The binder in these notes covered a patch of its target made of three adjoining parts: the exposed edge of a β-strand, the glycine-rich loop that follows it, and the first turns of the helix beyond. The target was an AAA family ATPase from Bacillota, and the sequence used may be only one domain of it. In enzymes of this family, that loop typically holds the phosphates of ATP. The binder was a minibinder of 64 residues. All structures and binding effects described here were computed, not measured; they are plausible, but they remain predictions.

Target sequence: MEFIQSEKMKRSEYFNIMIYAKPGAGKTTTVKYLEGKKLMLDCDGTSKVLSGLPNITIATLDPRNPVQKMADFYGYAKKHAEEYDNVVIDNLSHYQKVWLMFNGRNTKSGQPELQHYGIFDTHLIDLISVFNNLPNTNIVYTAWENTRQIQMESGQLYNQFLPDIREKVVN

Starting binder sequence: DPEYLEALRQAMPHVQDFAREVGAPVYVRFFRLPGLGVEAVTRSGDTLTIHAANGTMRVRRRDR

The two are predicted to dock like this:
């Protein structure tokens, strides 16, 4: 167990952000306007909008083996984070879909089951934690937007907008 | 799509500056695509709002 006095702590000069919007709103294009060099994992094949841009290195998620390709990306990012100003995962909502489909492929129905959702919750929490703790780089995630209707005690409805990923991760 | 690109180009420096200042995980939400670039940037507590002709970005701490 380690203790540090708060006055000896240094403020991070790097940020962690989650960018979310409805599909087609240009979330992948936001990467273009991140300052500096970018290392990006393209999970859903939208990175062609970034074609020809300097200072971006793109790896593509393999839907046939998403678990290994994500692990390989993290391993590379961990070794090379100091060479990049930004590490980007585009798009966590699509990664979630692909991961669940991959791990659910051998079930009786061919669909993910409750246990796969529970395992993914732990996996995604850990994934975000280990990426957020990479040194000397900004960490950027993109996600789809999820809309929820909330009914107030008055009977009035309003919309809540959150990233479309597992609830335990959003909160 | 020059209007979209211009609004996004103007907005992202504000997003990055705010996220760096906060020093904690930040959520950035787009609402409708921008029209003719950024018209205003406002801050209320732990929320930064970037206003464009036909849309907004909202930037907040994840835990707020």

In the starting model, the binder's first helix lay against the target's helix. Leu8, Arg9 and Met12 packed around the target's Tyr33, and Leu8 and Met12 also reached Thr30. Further along, Gln16 and Ala19 met the target's Phe15, while Arg20 formed a salt bridge with the target's Glu35. The binder's first strand, through Val26, Val28 and Phe30, paired backbone to backbone with the target's edge strand at Asn16, Met18 and Tyr20. Arg29 added a salt bridge to the target's Glu145. This design was the first current lead.

The first variant carried valine 22 to phenylalanine, in the loop between the binder's helix and strand. Val22 had no steady contact with the target. For this binder, the substitution was predicted to hinder binding, so the lead stayed as it was. Phe22 found no steady partner on the target either, and the contacts did not explain the loss.

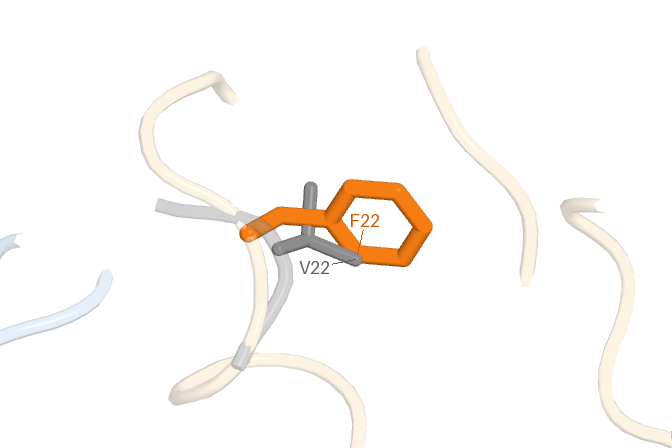
Valine 22 to phenylalanine, with the old side chain in gray and the new one in orange; no target residue (blue in these views) was close enough to be drawn. Dashes in these pictures mark polar contacts in a single prediction; the text follows the consensus of the predictions, so the two can differ.

Next came tyrosine 27 to leucine, on the first strand. Tyr27 packed on the target's Met18, Tyr20 and Pro163, and its side chain hydrogen-bonded to the backbone of Val170. By the model's reckoning, this variant was about as good a binder as the running best, and it was not carried forward. Leu27 kept only the packing on Met18. Its greasy side chain probably suited that neighbor well enough to offset the lost contacts.

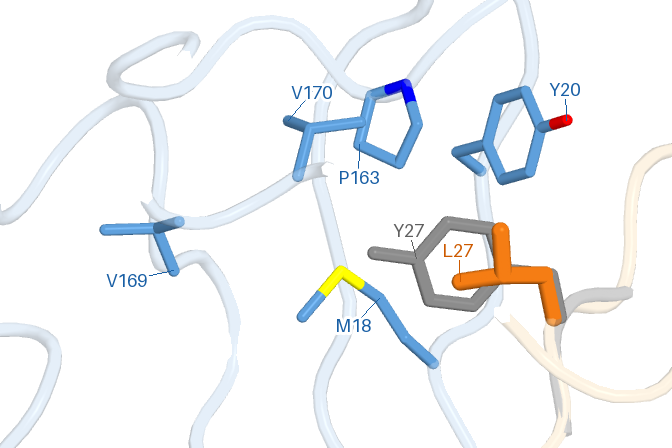
Tyrosine 27 to leucine, near the target's Met18, Tyr20, Pro163, Val169 and Val170.

Alanine 19 to leucine changed a small residue on the helix that packed on the target's Phe15. In simulations of the complex with the target, the variant bound far less favorably than the running best, and the lead was unchanged. The model gave no reliable placement for Leu19, so no new contacts could be read. The likely problem was bulk, in a spot that alanine had filled.

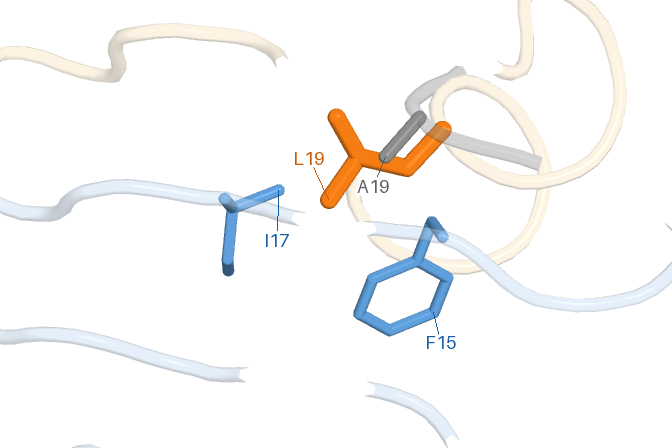
Alanine 19 to leucine, near the target's Phe15 and Ile17.

Glutamate 21 to tyrosine fell near the end of the same helix. Glu21 touched the target only through its own backbone, which hydrogen-bonded to Arg11. Taken on its own, the substitution appeared to be roughly binding-neutral in the predictions, and the lead kept its glutamate. Tyr21 packed on the target's Met9, and the binder's Arg20 gained a backbone pairing with Ser12, but Leu8 lost its packing on Thr29. These gains and losses may have balanced out.

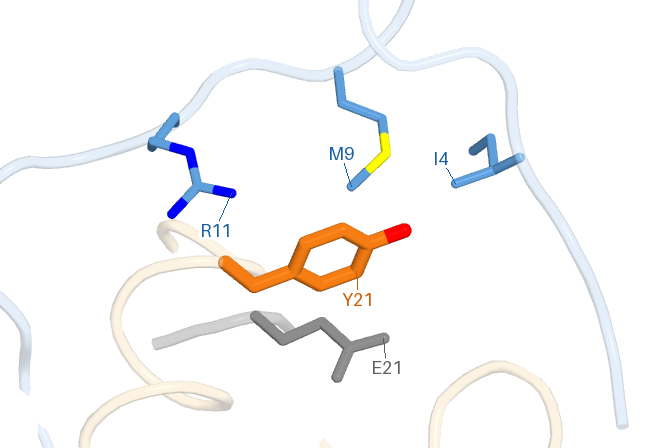
Glutamate 21 to tyrosine, near the target's Ile4, Met9 and Arg11.

Position 19 came up again with alanine 19 to glutamate, replacing the same small contact on the target's Phe15. The alanine 19 to glutamate variant — drop; it was predicted to bind the target far worse. Again the modelled side chain could not be placed with confidence. Glutamate is both larger than alanine and charged, and neither trait is likely to suit a place against an aromatic ring.

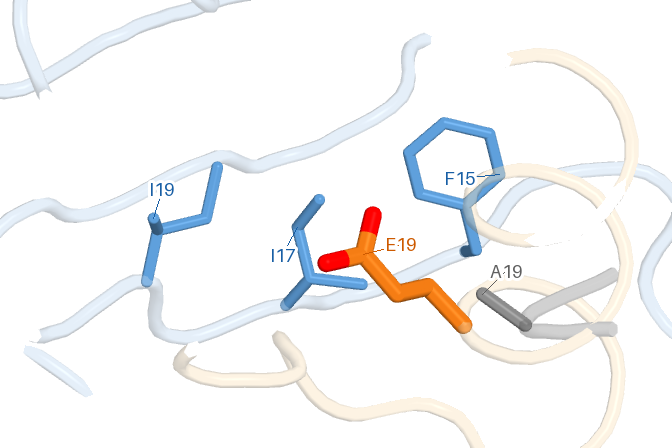
Alanine 19 to glutamate, laid onto the earlier design's pose, near the target's Phe15, Ile17 and Ile19.

Arginine 62 to tyrosine was made in a loop near the binder's C-terminus, where Arg62 only grazed the target's Val170 and Asn171. For this binder, the change was predicted to hinder binding, and Arg62 stayed. Tyr62 actually made more of the surface: its side chain hydrogen-bonded to the backbone of Val169 and Val170 and packed on Val170. The contacts therefore did not account for the result.

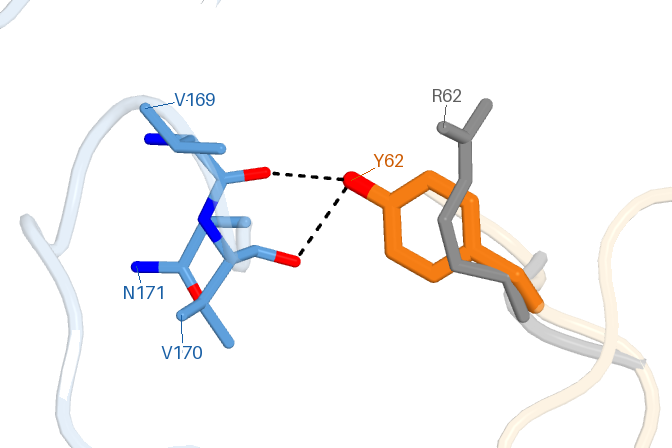
Arginine 62 to tyrosine, near the target's Val169, Val170 and Asn171.

Tyrosine 4 to glutamine sat at the start of the helix. Tyr4 packed on Ala25 in the target's glycine-rich loop, and its side chain hydrogen-bonded to that residue's backbone. By the model's reckoning, this variant was a far weaker binder than the running best, and the lead kept Tyr4. No dependable position emerged for Gln4. Glutamine can still hydrogen-bond but has no aromatic ring, so the loss of the ring's packing was the likelier cause.

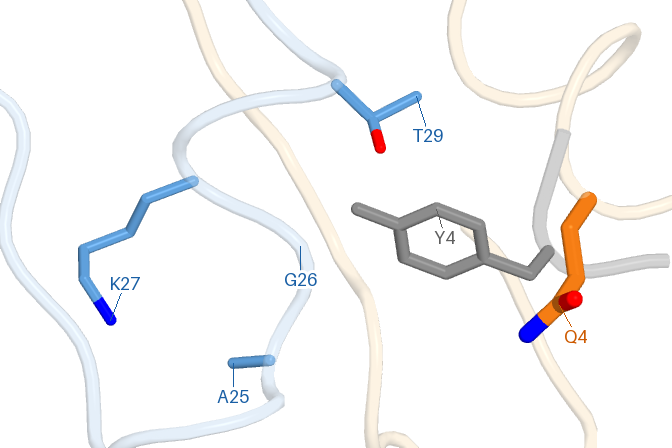
Tyrosine 4 to glutamine, laid onto the earlier design's pose, near the target's Ala25, Gly26, Lys27 and Thr29.

One variant combined glutamate 21 to glutamine, valine 28 to tyrosine and arginine 29 to phenylalanine. Glu21 made its backbone hydrogen bond to the target's Arg11. Val28 paired with the backbone of Met18 and Tyr20 and packed on Ile19. Arg29 packed on Tyr20 and Phe161 and held the salt bridge to Glu145. In simulations of the complex with the target, the triple variant bound far less favorably than the running best, and none of the three was kept. The new side chains had no trustworthy placement. Phenylalanine cannot form a salt bridge, which may have contributed, but the three effects could not be separated.

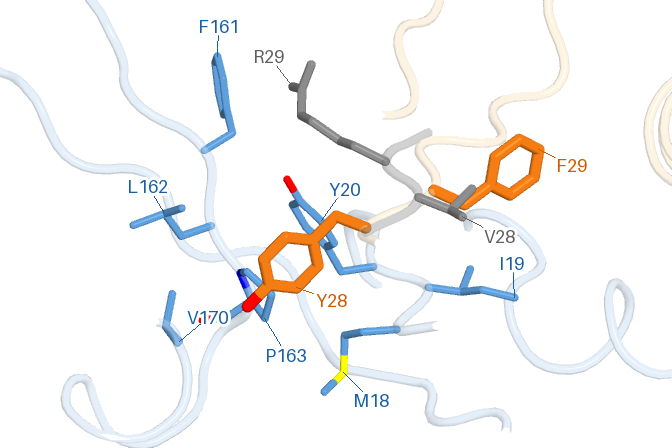
Valine 28 to tyrosine and arginine 29 to phenylalanine, laid onto the earlier design's pose, near the target's Met18, Ile19, Tyr20, Phe161, Leu162, Pro163 and Val170.

Glycine 23 to arginine was placed in the loop after the helix, where Gly23 had no steady contact with the target. Taken on its own, the substitution appeared to favor binding in the model, and Arg23 was carried forward into a new current lead. The contacts made this hard to explain. Arg23 packed on the target's Arg11, a residue of like charge, while Arg20 lost its packing on Glu13 and Glu21 lost its backbone hydrogen bond to Arg11.

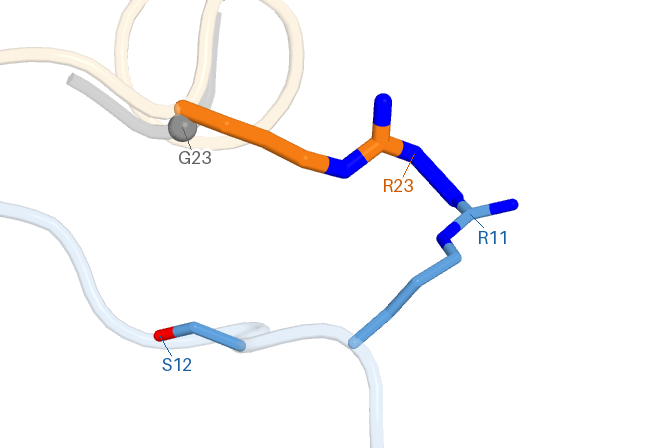
Glycine 23 to arginine, near the target's Arg11 and Ser12.

Proline 34 to aspartate was made on that lead, in a loop beyond the first strand. Pro34 had no steady contact with the target. The proline 34 to aspartate variant — keeper; it was predicted to bind the target better. Asp34 joined Arg23 in the lead. It made no steady contact of its own, so the interface offered no explanation for the gain.

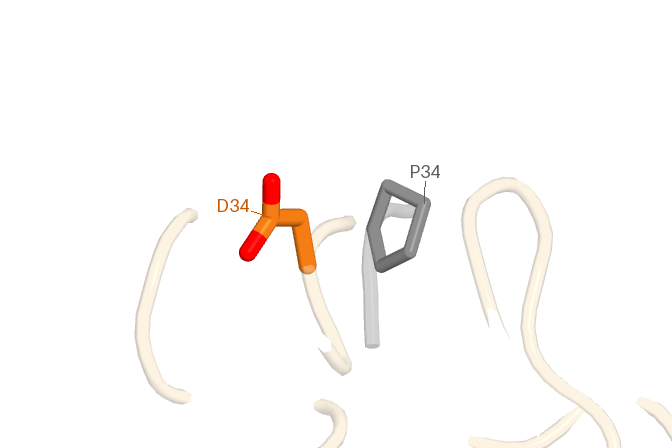
Proline 34 to aspartate, with no target residue close enough to be drawn.

Arginine 9 to glycine removed a helix side chain that packed on the target's Tyr33. For this binder, the substitution was predicted to hinder binding severely, and the lead kept Arg9. Gly9 scarcely met Tyr33, and the whole binder shifted in the model. Glycine has no side chain to lay against the tyrosine ring, which probably cost the helix part of its hold.

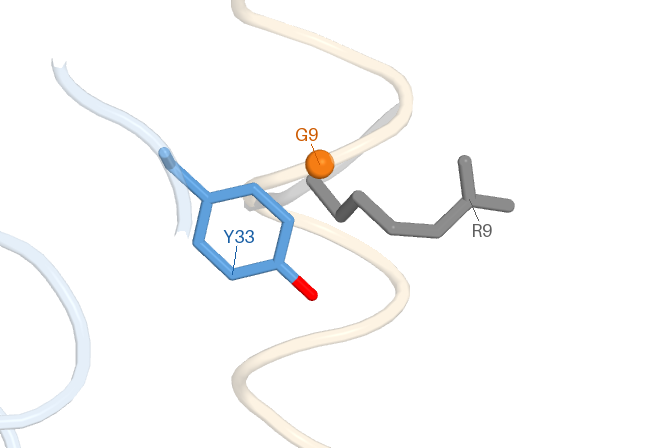
Arginine 9 to glycine, with the old binder laid onto the new pose, near the target's Tyr33.

Another triple variant joined tyrosine 27 to leucine, phenylalanine 30 to leucine and arginine 62 to isoleucine. In the lead, Tyr27 had its contacts with Met18, Tyr20, Pro163 and the Val170 backbone. Phe30 paired with the backbone of Tyr20 and packed on Ile19, Ala21, Ala25, Gly26, Lys27 and Thr30. The Arg62 side chain hydrogen-bonded to the backbone of Val169 and Asn171. By the model's reckoning, this variant was a weaker binder than the running best, and all three were dropped. The binder shifted: Leu27 lost steady contact, Leu30 only brushed Thr30, and Ile62 paired with Asn16 and packed on Asn16, Ile17 and Met18. The loss probably reflected that displacement, but no single substitution could be blamed.

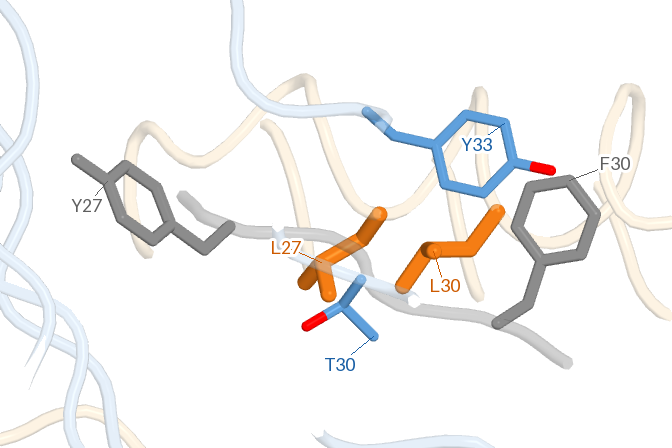
Phenylalanine 30 to leucine and tyrosine 27 to leucine, with the old binder laid onto the new pose, near the target's Thr30 and Tyr33.

Arginine 23 to lysine revisited the loop position, where Arg23 lay close to the like-charged Arg11 of the target. In simulations of the complex with the target, the variant bound about as favorably as the running best, and Arg23 was retained. The Lys23 side chain hydrogen-bonded to the backbone of the target's Ser12 and packed on that residue. Both side chains are long and positively charged, which may be why they were interchangeable.

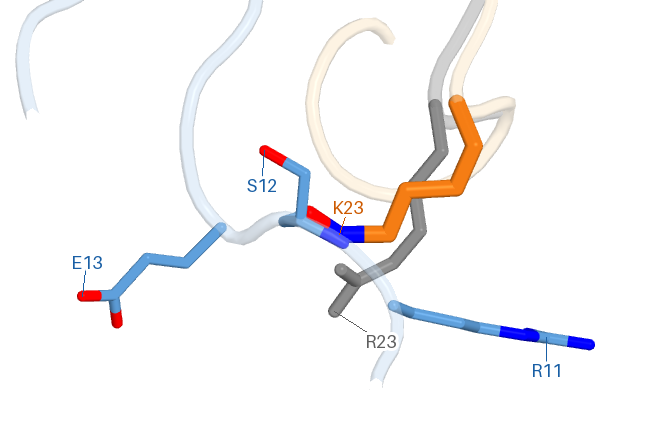
Arginine 23 to lysine, near the target's Arg11, Ser12 and Glu13.

Arginine 23 to isoleucine replaced the same side chain, still beside the target's Arg11. Taken on its own, the substitution appeared to disfavor binding strongly in the predictions, and the lead was unchanged. Ile23 had no well-defined place in the model. A greasy side chain probably fared poorly where charged and polar residues lay close by.

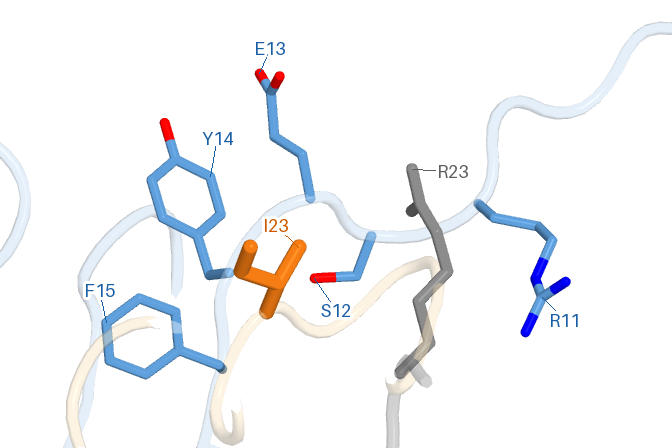
Arginine 23 to isoleucine, laid onto the earlier design's pose, near the target's Arg11, Ser12, Glu13, Tyr14 and Phe15.

Phenylalanine 30 to leucine was then made alone. Phe30 had the same backbone pairing and broad packing across the strand, loop and helix as before. The phenylalanine 30 to leucine variant — keeper; it was predicted to bind the target better. Leu30 entered the lead alongside Arg23 and Asp34. It kept the backbone pairing with Tyr20 and packed on Ala21, Ala25 and Gly26. Leucine's smaller side chain possibly suited these small residues better than a ring did.

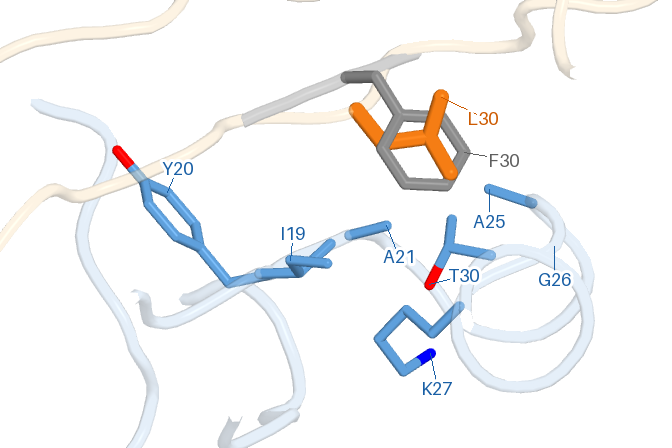
Phenylalanine 30 to leucine, near the target's Ile19, Tyr20, Ala21, Ala25, Gly26, Lys27 and Thr30.

The next variant carried arginine 9 to leucine, alanine 19 to glycine and leucine 30 to methionine. Arg9 packed on the target's Tyr33, Ala19 on Phe15, and Leu30 on Ala21, Ala25 and Gly26 while pairing with Tyr20. For this binder, the combination was predicted to hinder binding severely, and the lead kept all three original residues. None of the new side chains could be placed with confidence. Losing arginine at position 9 may have mattered, as it had with glycine, but the shares could not be divided.

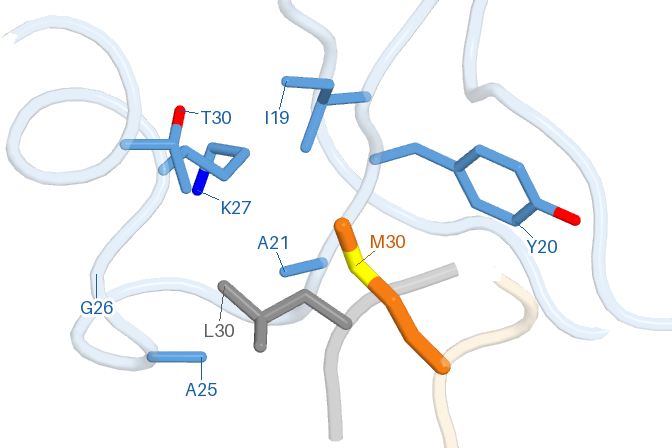
Leucine 30 to methionine, laid onto the earlier design's pose, near the target's Ile19, Tyr20, Ala21, Ala25, Gly26, Lys27 and Thr30.

The last variant combined glutamine 10 to leucine, tyrosine 27 to leucine and phenylalanine 31 to glutamate. Gln10 and Phe31 had no steady contact with the target, while Tyr27 still packed on Met18, Tyr20 and Pro163 and hydrogen-bonded to the Val170 backbone. By the model's reckoning, this variant was a stronger binder than the running best, and all three substitutions were carried forward. Leu27 packed on Met18 and Val169, Glu31 grazed Ala25, and the binder's Arg32 gained packing on Ala25. Leu10 still had no steady target contact. The leucine at 27 had been neutral by itself in the starting design, so the gain may have come from the other two or from the combination.

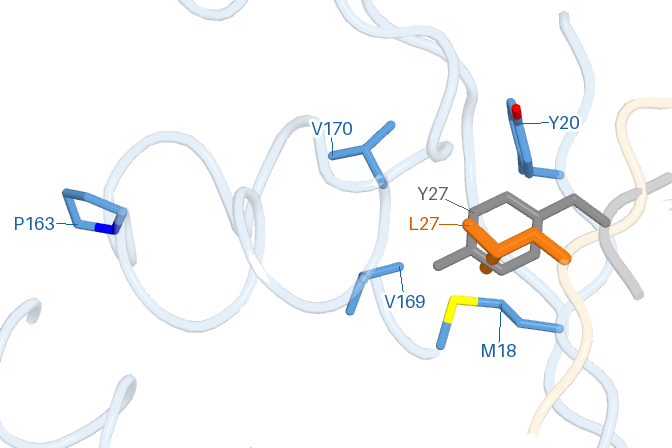
Tyrosine 27 to leucine, near the target's Met18, Tyr20, Pro163, Val169 and Val170.

That variant was the overall best, and it was predicted to bind far better than the starting design. It differed from the start by Leu10, Arg23, Leu27, Leu30, Glu31 and Asp34.

Final binder sequence: DPEYLEALRLAMPHVQDFAREVRAPVLVRLERLDGLGVEAVTRSGDTLTIHAANGTMRVRRRDR

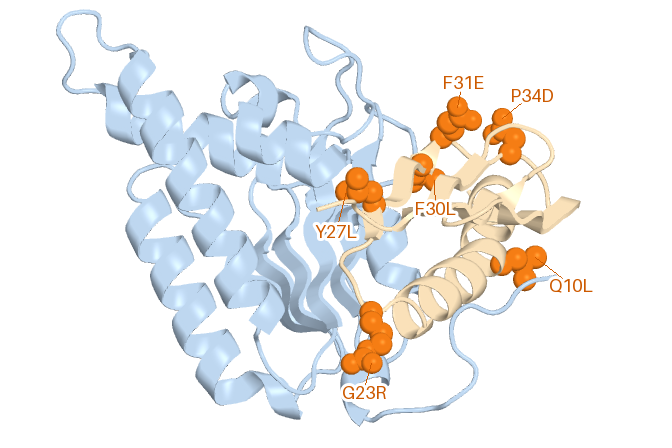
The whole final complex, with the target in pale blue, the binder in pale orange and the side chains that differ from the start as orange spheres.

For this target, the predictions favored a helix that kept an arginine at position 9 against the target's Tyr33 and a small alanine at position 19 against Phe15. Larger side chains at 19 fared very badly, and glycine there was tested only within a failed combination. Tyrosine at position 4 was strongly preferred to glutamine, although its contact with Ala25 was no longer among those in the final model.

On the strand, backbone pairing with the target's Asn16, Met18 and Tyr20 ran through every lead. Leucine was favored over phenylalanine at position 30, beside the small residues of the glycine-rich loop, and was at least tolerated in place of tyrosine at 27. Val28 and Arg29, with its salt bridge to Glu145, were best left alone, though they were changed only together.

In the loop at position 23, a long positive side chain was favored and isoleucine was to be avoided. Arginine at 62 was the safer choice, since tyrosine did worse alone and isoleucine did worse in company. Aspartate at 34 and valine at 22 were also preferred, for reasons the contacts did not show. New contacts alone were a poor guide: tyrosine 62 gained several and was still predicted to bind worse.